Biochemist: The target is large ribosomal subunit protein bL9 from Blochmanniella pennsylvanica: MKIILLDNIDKLGNKGSEVVVRSGYARNFLIPKSKAMLATKKNIEIFKAQQLELQSKAIEAQTQAEFCAKTINRLGSITIKAKSGVEGKLFGSIGSRDIATAITAASGFNISKSQIRLPNHDVLRTIGTYSINIHIYNDIFSKINVIILDEIV

The starting design is an 80-residue minibinder: DEKFIEKIEILAKIATKLKKEGEPKLAIILLKILIRVLRKKKKHIKEDIKLIKKLEKKYSKKKSKIIIKALKLAKKILSQ

Where do they meet?

Structural biologist: The binder's first two helices lie along a helical stretch of the target, from L52 to R74. It offers nonpolar L52, I59 and F67, acidic E53, E60 and E66, and basic K70 and R74. All structures and binding effects here come from computation, not measurement.

Biochemist: What do the binder replacements P24→K and L38→A do?

Structural biologist: P24 rests against target L52, and L38 against target E66 and K70. This variant ranks far lower than the start, with no reliable placement on the target. Lost nonpolar contact may be responsible, at either position.

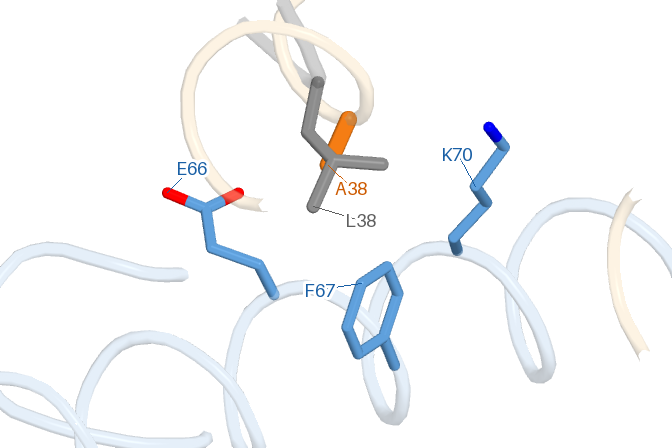
L38→A near target E66, F67 and K70, with the old side chain gray, the new one orange and target residues blue. These views use one predicted model apiece and draw its polar contacts as dashes; the description keeps to bonds found in a majority of the models.

Biochemist: What about L31→V, L38→D and R39→K?

Structural biologist: L31 touches target I59, E60 and T63. L38 and R39 both meet target E66, and R39 forms salt bridges with it and target D139. Predicted binding is much weaker, and the arrangement is uncertain. Aspartate might repel E66, though its effect isn't isolated.

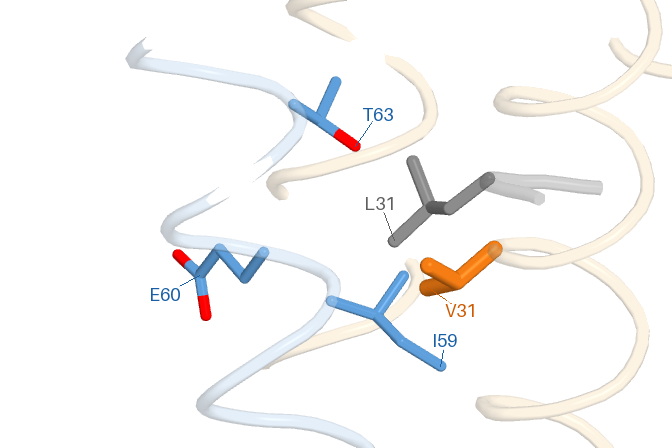
L31→V beside target I59, E60 and T63.

Biochemist: And E2→K, E9→H and L38→Q?

Structural biologist: E2 grazes target R74, E9 lies against target F67, and L38 spans target E66 and K70. The predicted effect is strongly negative. There is no dependable complex to inspect, but losing L38 is common to all these variants, making it a suspect.

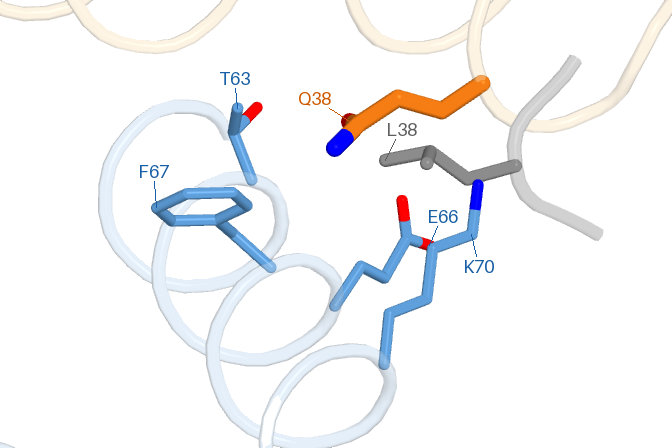
L38→Q among target T63, E66, F67 and K70.

Biochemist: What happens with I5→Y?

Structural biologist: I5 only brushes target R74. The replacement is predicted to improve binding and is carried forward. Y5 lies against target F67 and R74, probably because its broad ring suits both an aromatic neighbor and arginine's flat end. Binder L34 and L38 gain contact with target T63 and F67 respectively, while binder A12 leaves F67 and R39 loses its bridge to target D139.

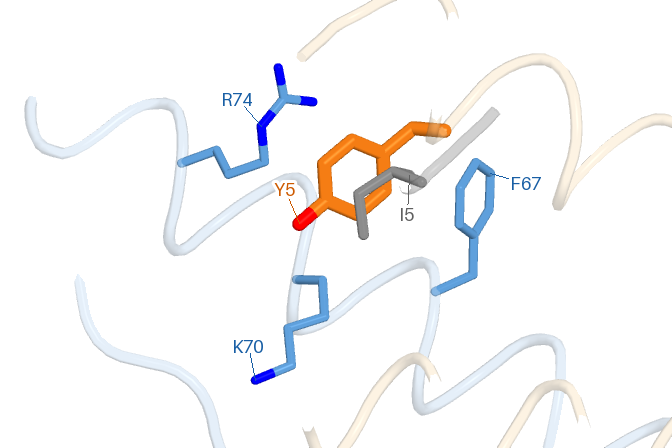
I5→Y beside target F67, K70 and R74.

Biochemist: On that design, what do K19→E and I28→R do?

Structural biologist: K19 forms salt bridges with target E53 and E60, and I28 touches target Q55 and S56. The variant ranks far below the best design so far and finds no convincing orientation. Glutamate between two acids could be repelled, and arginine may fit poorly in isoleucine's place.

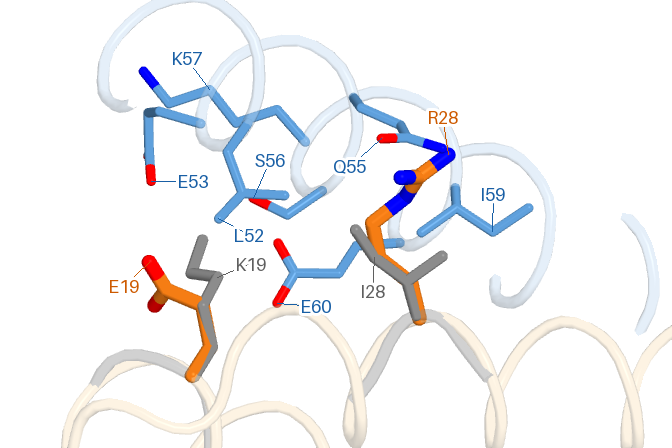
K19→E and I28→R overlaid on the earlier pose, near target E53, Q55, S56 and E60.

Biochemist: And D1→Q?

Structural biologist: D1 scarcely reaches target R74. Predicted binding is essentially unchanged, so D1 stays. Q1 makes no lasting contact, suggesting this terminus contributes little.

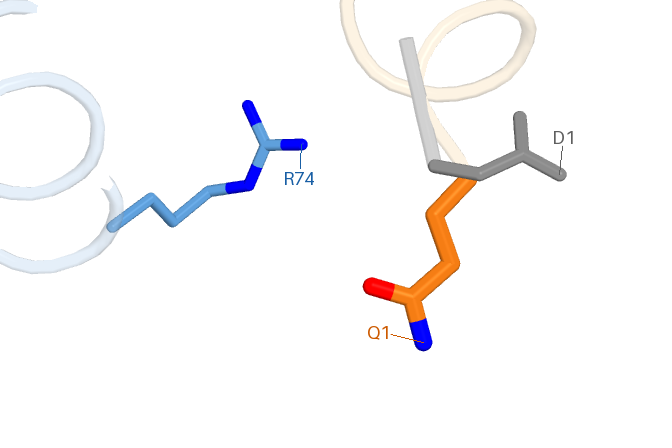
D1→Q near target R74.

Biochemist: How does L38→Y fare?

Structural biologist: L38 now sits against target E66, F67 and K70, with a backbone hydrogen bond to K70. Tyrosine is predicted to impair binding severely, leaving the binder's position unresolved. This replacement stands alone, so position 38 itself matters. The spot probably needs leucine's size and shape as well as its nonpolar character.

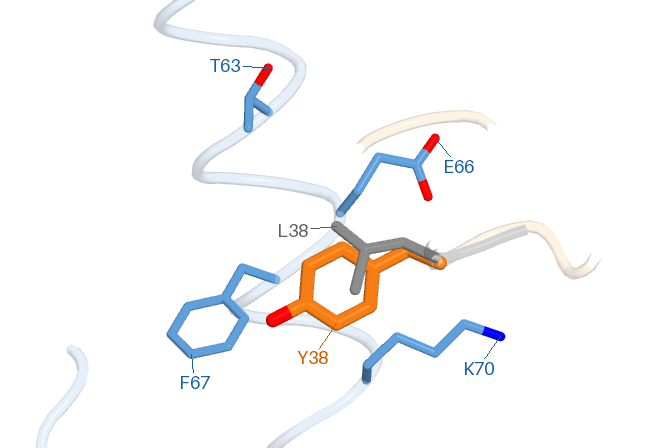
L38→Y overlaid on the earlier pose, among target T63, E66, F67 and K70.

Biochemist: What about E2→T, E9→M and P24→D?

Structural biologist: E2 now pairs with target R74, E9 touches target F67, and P24 meets target L52. The variant ranks much lower, without a trustworthy fit. Losing the salt bridge or putting a charge beside L52 could each contribute.

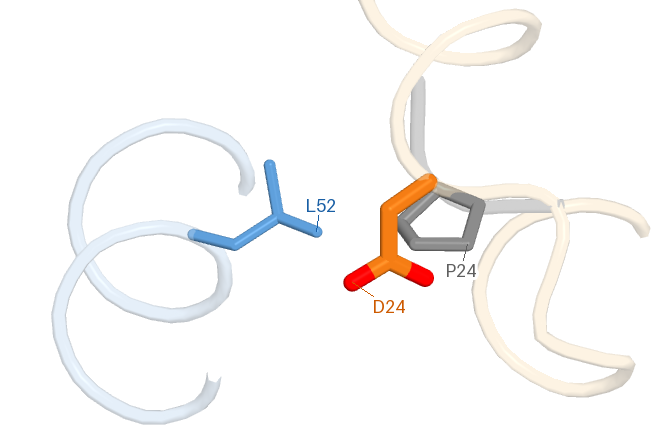
P24→D overlaid on the earlier pose, beside target L52.

Biochemist: And Y5→L with E9→W?

Structural biologist: Both old residues touch target F67, and Y5 also reaches target R74. The predicted effect is neutral, so neither is adopted. L5 and W9 preserve those contacts, while binder K40 comes near the similarly charged target K70. This patch seems to accept more than one combination of bulky side chains.

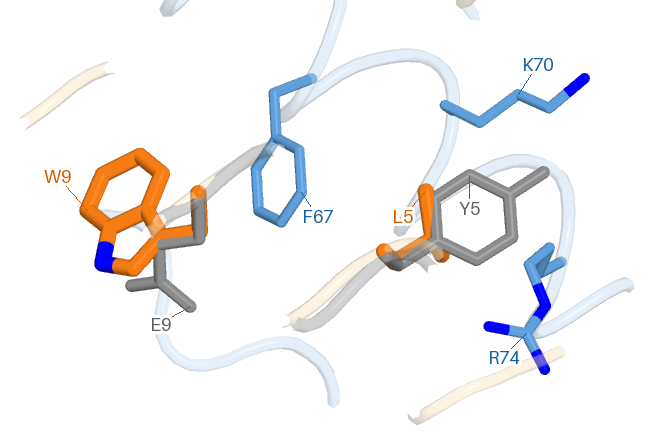
Y5→L and E9→W near target F67, K70 and R74.

Biochemist: What do Y5→H and I28→L give?

Structural biologist: Y5 covers target F67 and R74, and I28 meets target Q55 and S56. Predicted binding is weaker. The binder sits differently, with H5 against target E45 and L28 against target S56, I59 and E60. Either replacement might have unsettled the earlier arrangement.

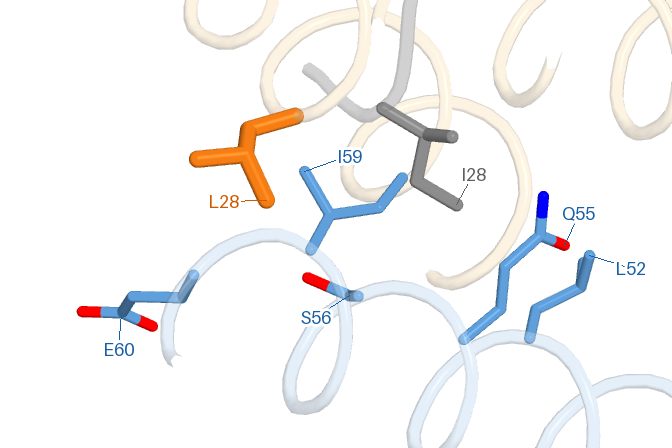
I28→L with target L52, Q55, S56, I59 and E60.

Biochemist: How about L31→N and I35→L?

Structural biologist: L31 contacts target I59, E60 and T63, and I35 contacts target I59, Q62, T63 and E66. This variant ranks higher and becomes the best design so far. N31 keeps I59 and T63 and adds a backbone hydrogen bond with T63, while L35 rests on Q62 and E66. Binder K19 loses its bridge to target E53, and L38 its hydrogen bond to target K70. A compact polar residue may suit the area around T63, but neither replacement can take sole credit.

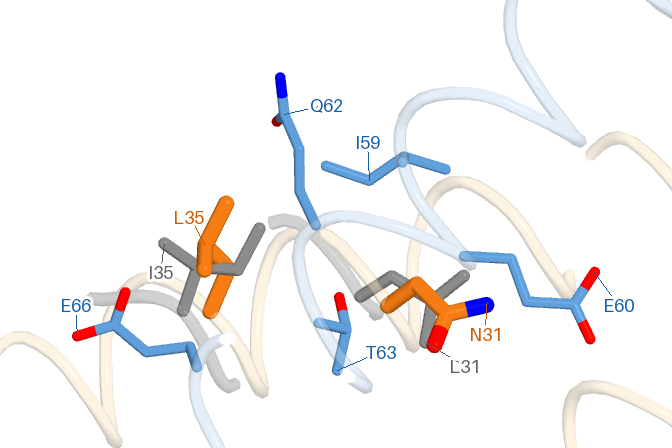
L31→N and I35→L along target I59, E60, Q62, T63 and E66.

Biochemist: From there, what about I28→H and N31→H?

Structural biologist: I28 now touches target L52, Q55, S56 and I59, and N31 meets target I59 and T63. The predicted effect is negative. H28 keeps its neighbors and adds a hydrogen bond to S56. H31 retains the backbone bond but shifts toward target E60, and binder P24 leaves L52. The rings may fit this stretch less snugly.

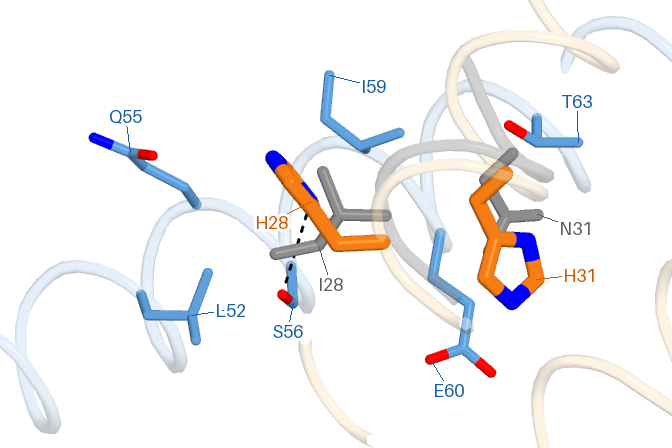
I28→H and N31→H along target L52, S56, I59, E60 and T63.

Biochemist: And L34→V?

Structural biologist: L34 leans on target T63. The variant ranks lower. V34 touches both T63 and target F67, and other contacts appear, but binder T16 and N31 lose their hydrogen bonds to target E60 and T63, and I28 leaves target I59. Shorter, beta-branched valine may alter how the helices sit together.

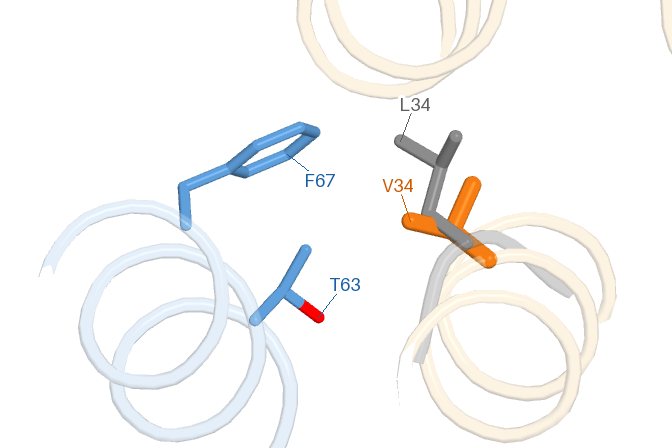
L34→V beside target T63 and F67.

Biochemist: What happens with I10→E and L35→R?

Structural biologist: I10 has no persistent target contact, while L35 touches target Q62 and E66. The pair is predicted to impair binding. Yet R35 adds a hydrogen bond to Q62 and a salt bridge with E66, so the contacts don't explain it. E10 stays off the interface and might disturb the binder's own fold.

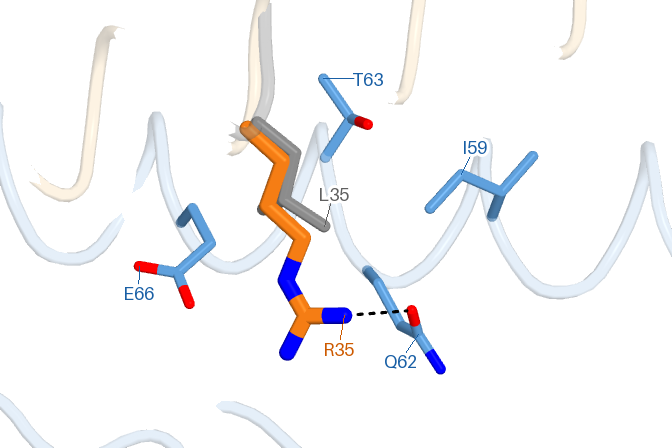
L35→R near target I59, Q62, T63 and E66.

Biochemist: And P24→A, K32→Y and L38→Q?

Structural biologist: P24 touches target L52, K32 target I59, and L38 target E66 and F67. Predicted binding is far weaker, with no well-defined complex. That fits the sensitivity of position 38, although the other replacements may contribute.

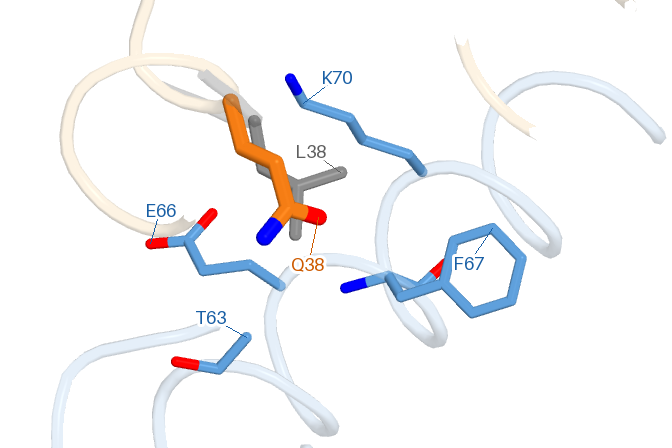
L38→Q beside target T63, E66, F67 and K70.

Biochemist: How do T16→K, K19→R and L35→R fare?

Structural biologist: T16 hydrogen-bonds to target E60, K19 pairs with E60 and touches target S56, and L35 meets target Q62 and E66. The variant ranks about level and isn't kept. K16 rests against E60, R19 bridges target E53 and E60, and R35 bridges E66. Those gains may be offset by losing T16's hydrogen bond or leucine's fit.

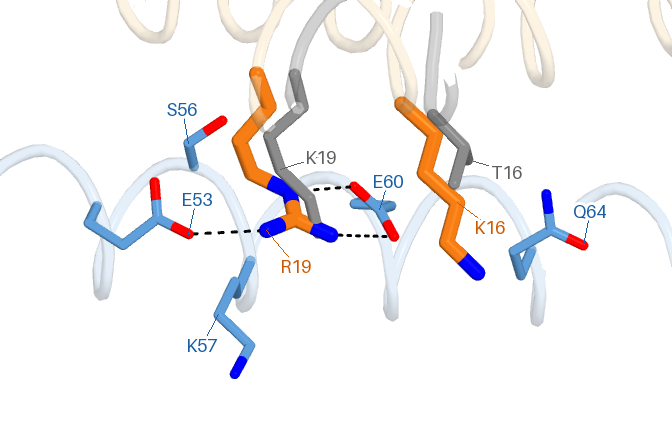
T16→K and K19→R near target E53, S56, K57, E60 and Q64.

Biochemist: What about D1→S, K19→R and K25→R?

Structural biologist: D1 has no stable target partner, K19 meets target S56 and E60, and K25 touches target L52. Predicted binding is stronger, and all three are kept. S1 remains free, R25 stays on L52, and binder N31 gains contact with E60. R19 lies along target E53, S56 and K57, bridging both E53 and E60 despite K57's nearby positive charge. Arginine's broad charged group plausibly helps span the two acids, though no variant isolates it.

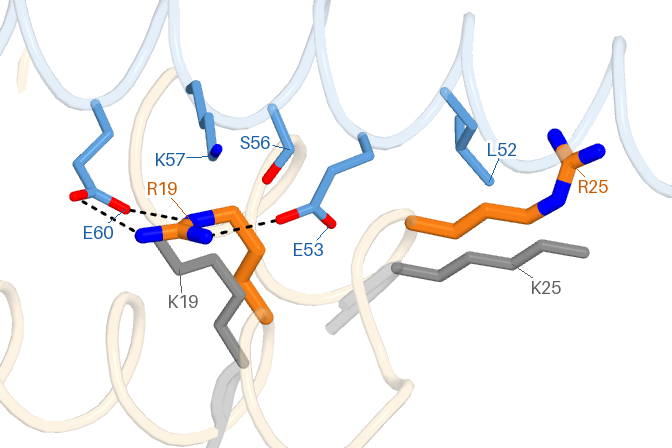
K19→R and K25→R near target L52, E53, S56, K57 and E60.

Biochemist: Which design is best overall?

Structural biologist: That variant, carrying D1→S, I5→Y, K19→R, K25→R, L31→N and I35→L. It ranks far higher than the start, with a confidently predicted interface: SEKFYEKIEILAKIATKLRKEGEPRLAIILNKILLRVLRKKKKHIKEDIKLIKKLEKKYSKKKSKIIIKALKLAKKILSQ

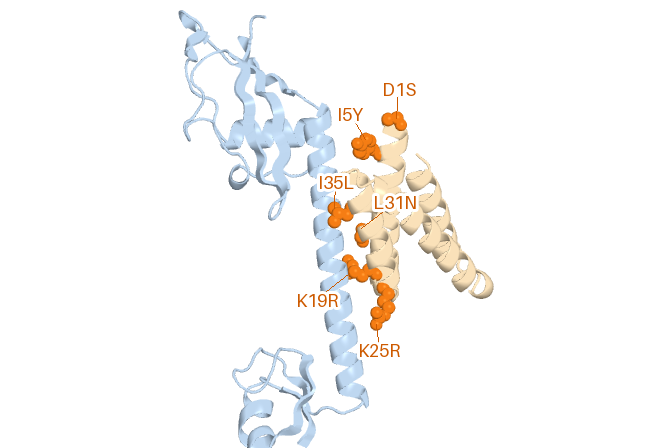
The final complex, with the target pale blue, the binder pale orange and side chains that differ from the start as orange spheres.

Biochemist: So what does this target want from a binder?

Structural biologist: The predictions favor covering target F67 with binder I8, E9, L38 and a bulky residue at 5, where tyrosine is the only gain shown in isolation. In the middle, they favor L34 and the N31 and L35 pair around target Q62 and T63, with P24, R25, I28 and K32 covering the stretch from target L52 to I59. The target's acids are met by binder R19 at E53 and E60, T16's hydrogen bond at E60, and R39 at E66.

Above all, they favor keeping leucine at 38, since every variant without it ranks far lower. They also disfavor valine at 34 and, less certainly because the replacements came in groups, an acid at 19 or the loss of P24 or I28. Extra salt bridges and hydrogen bonds alone do not ensure stronger predicted binding.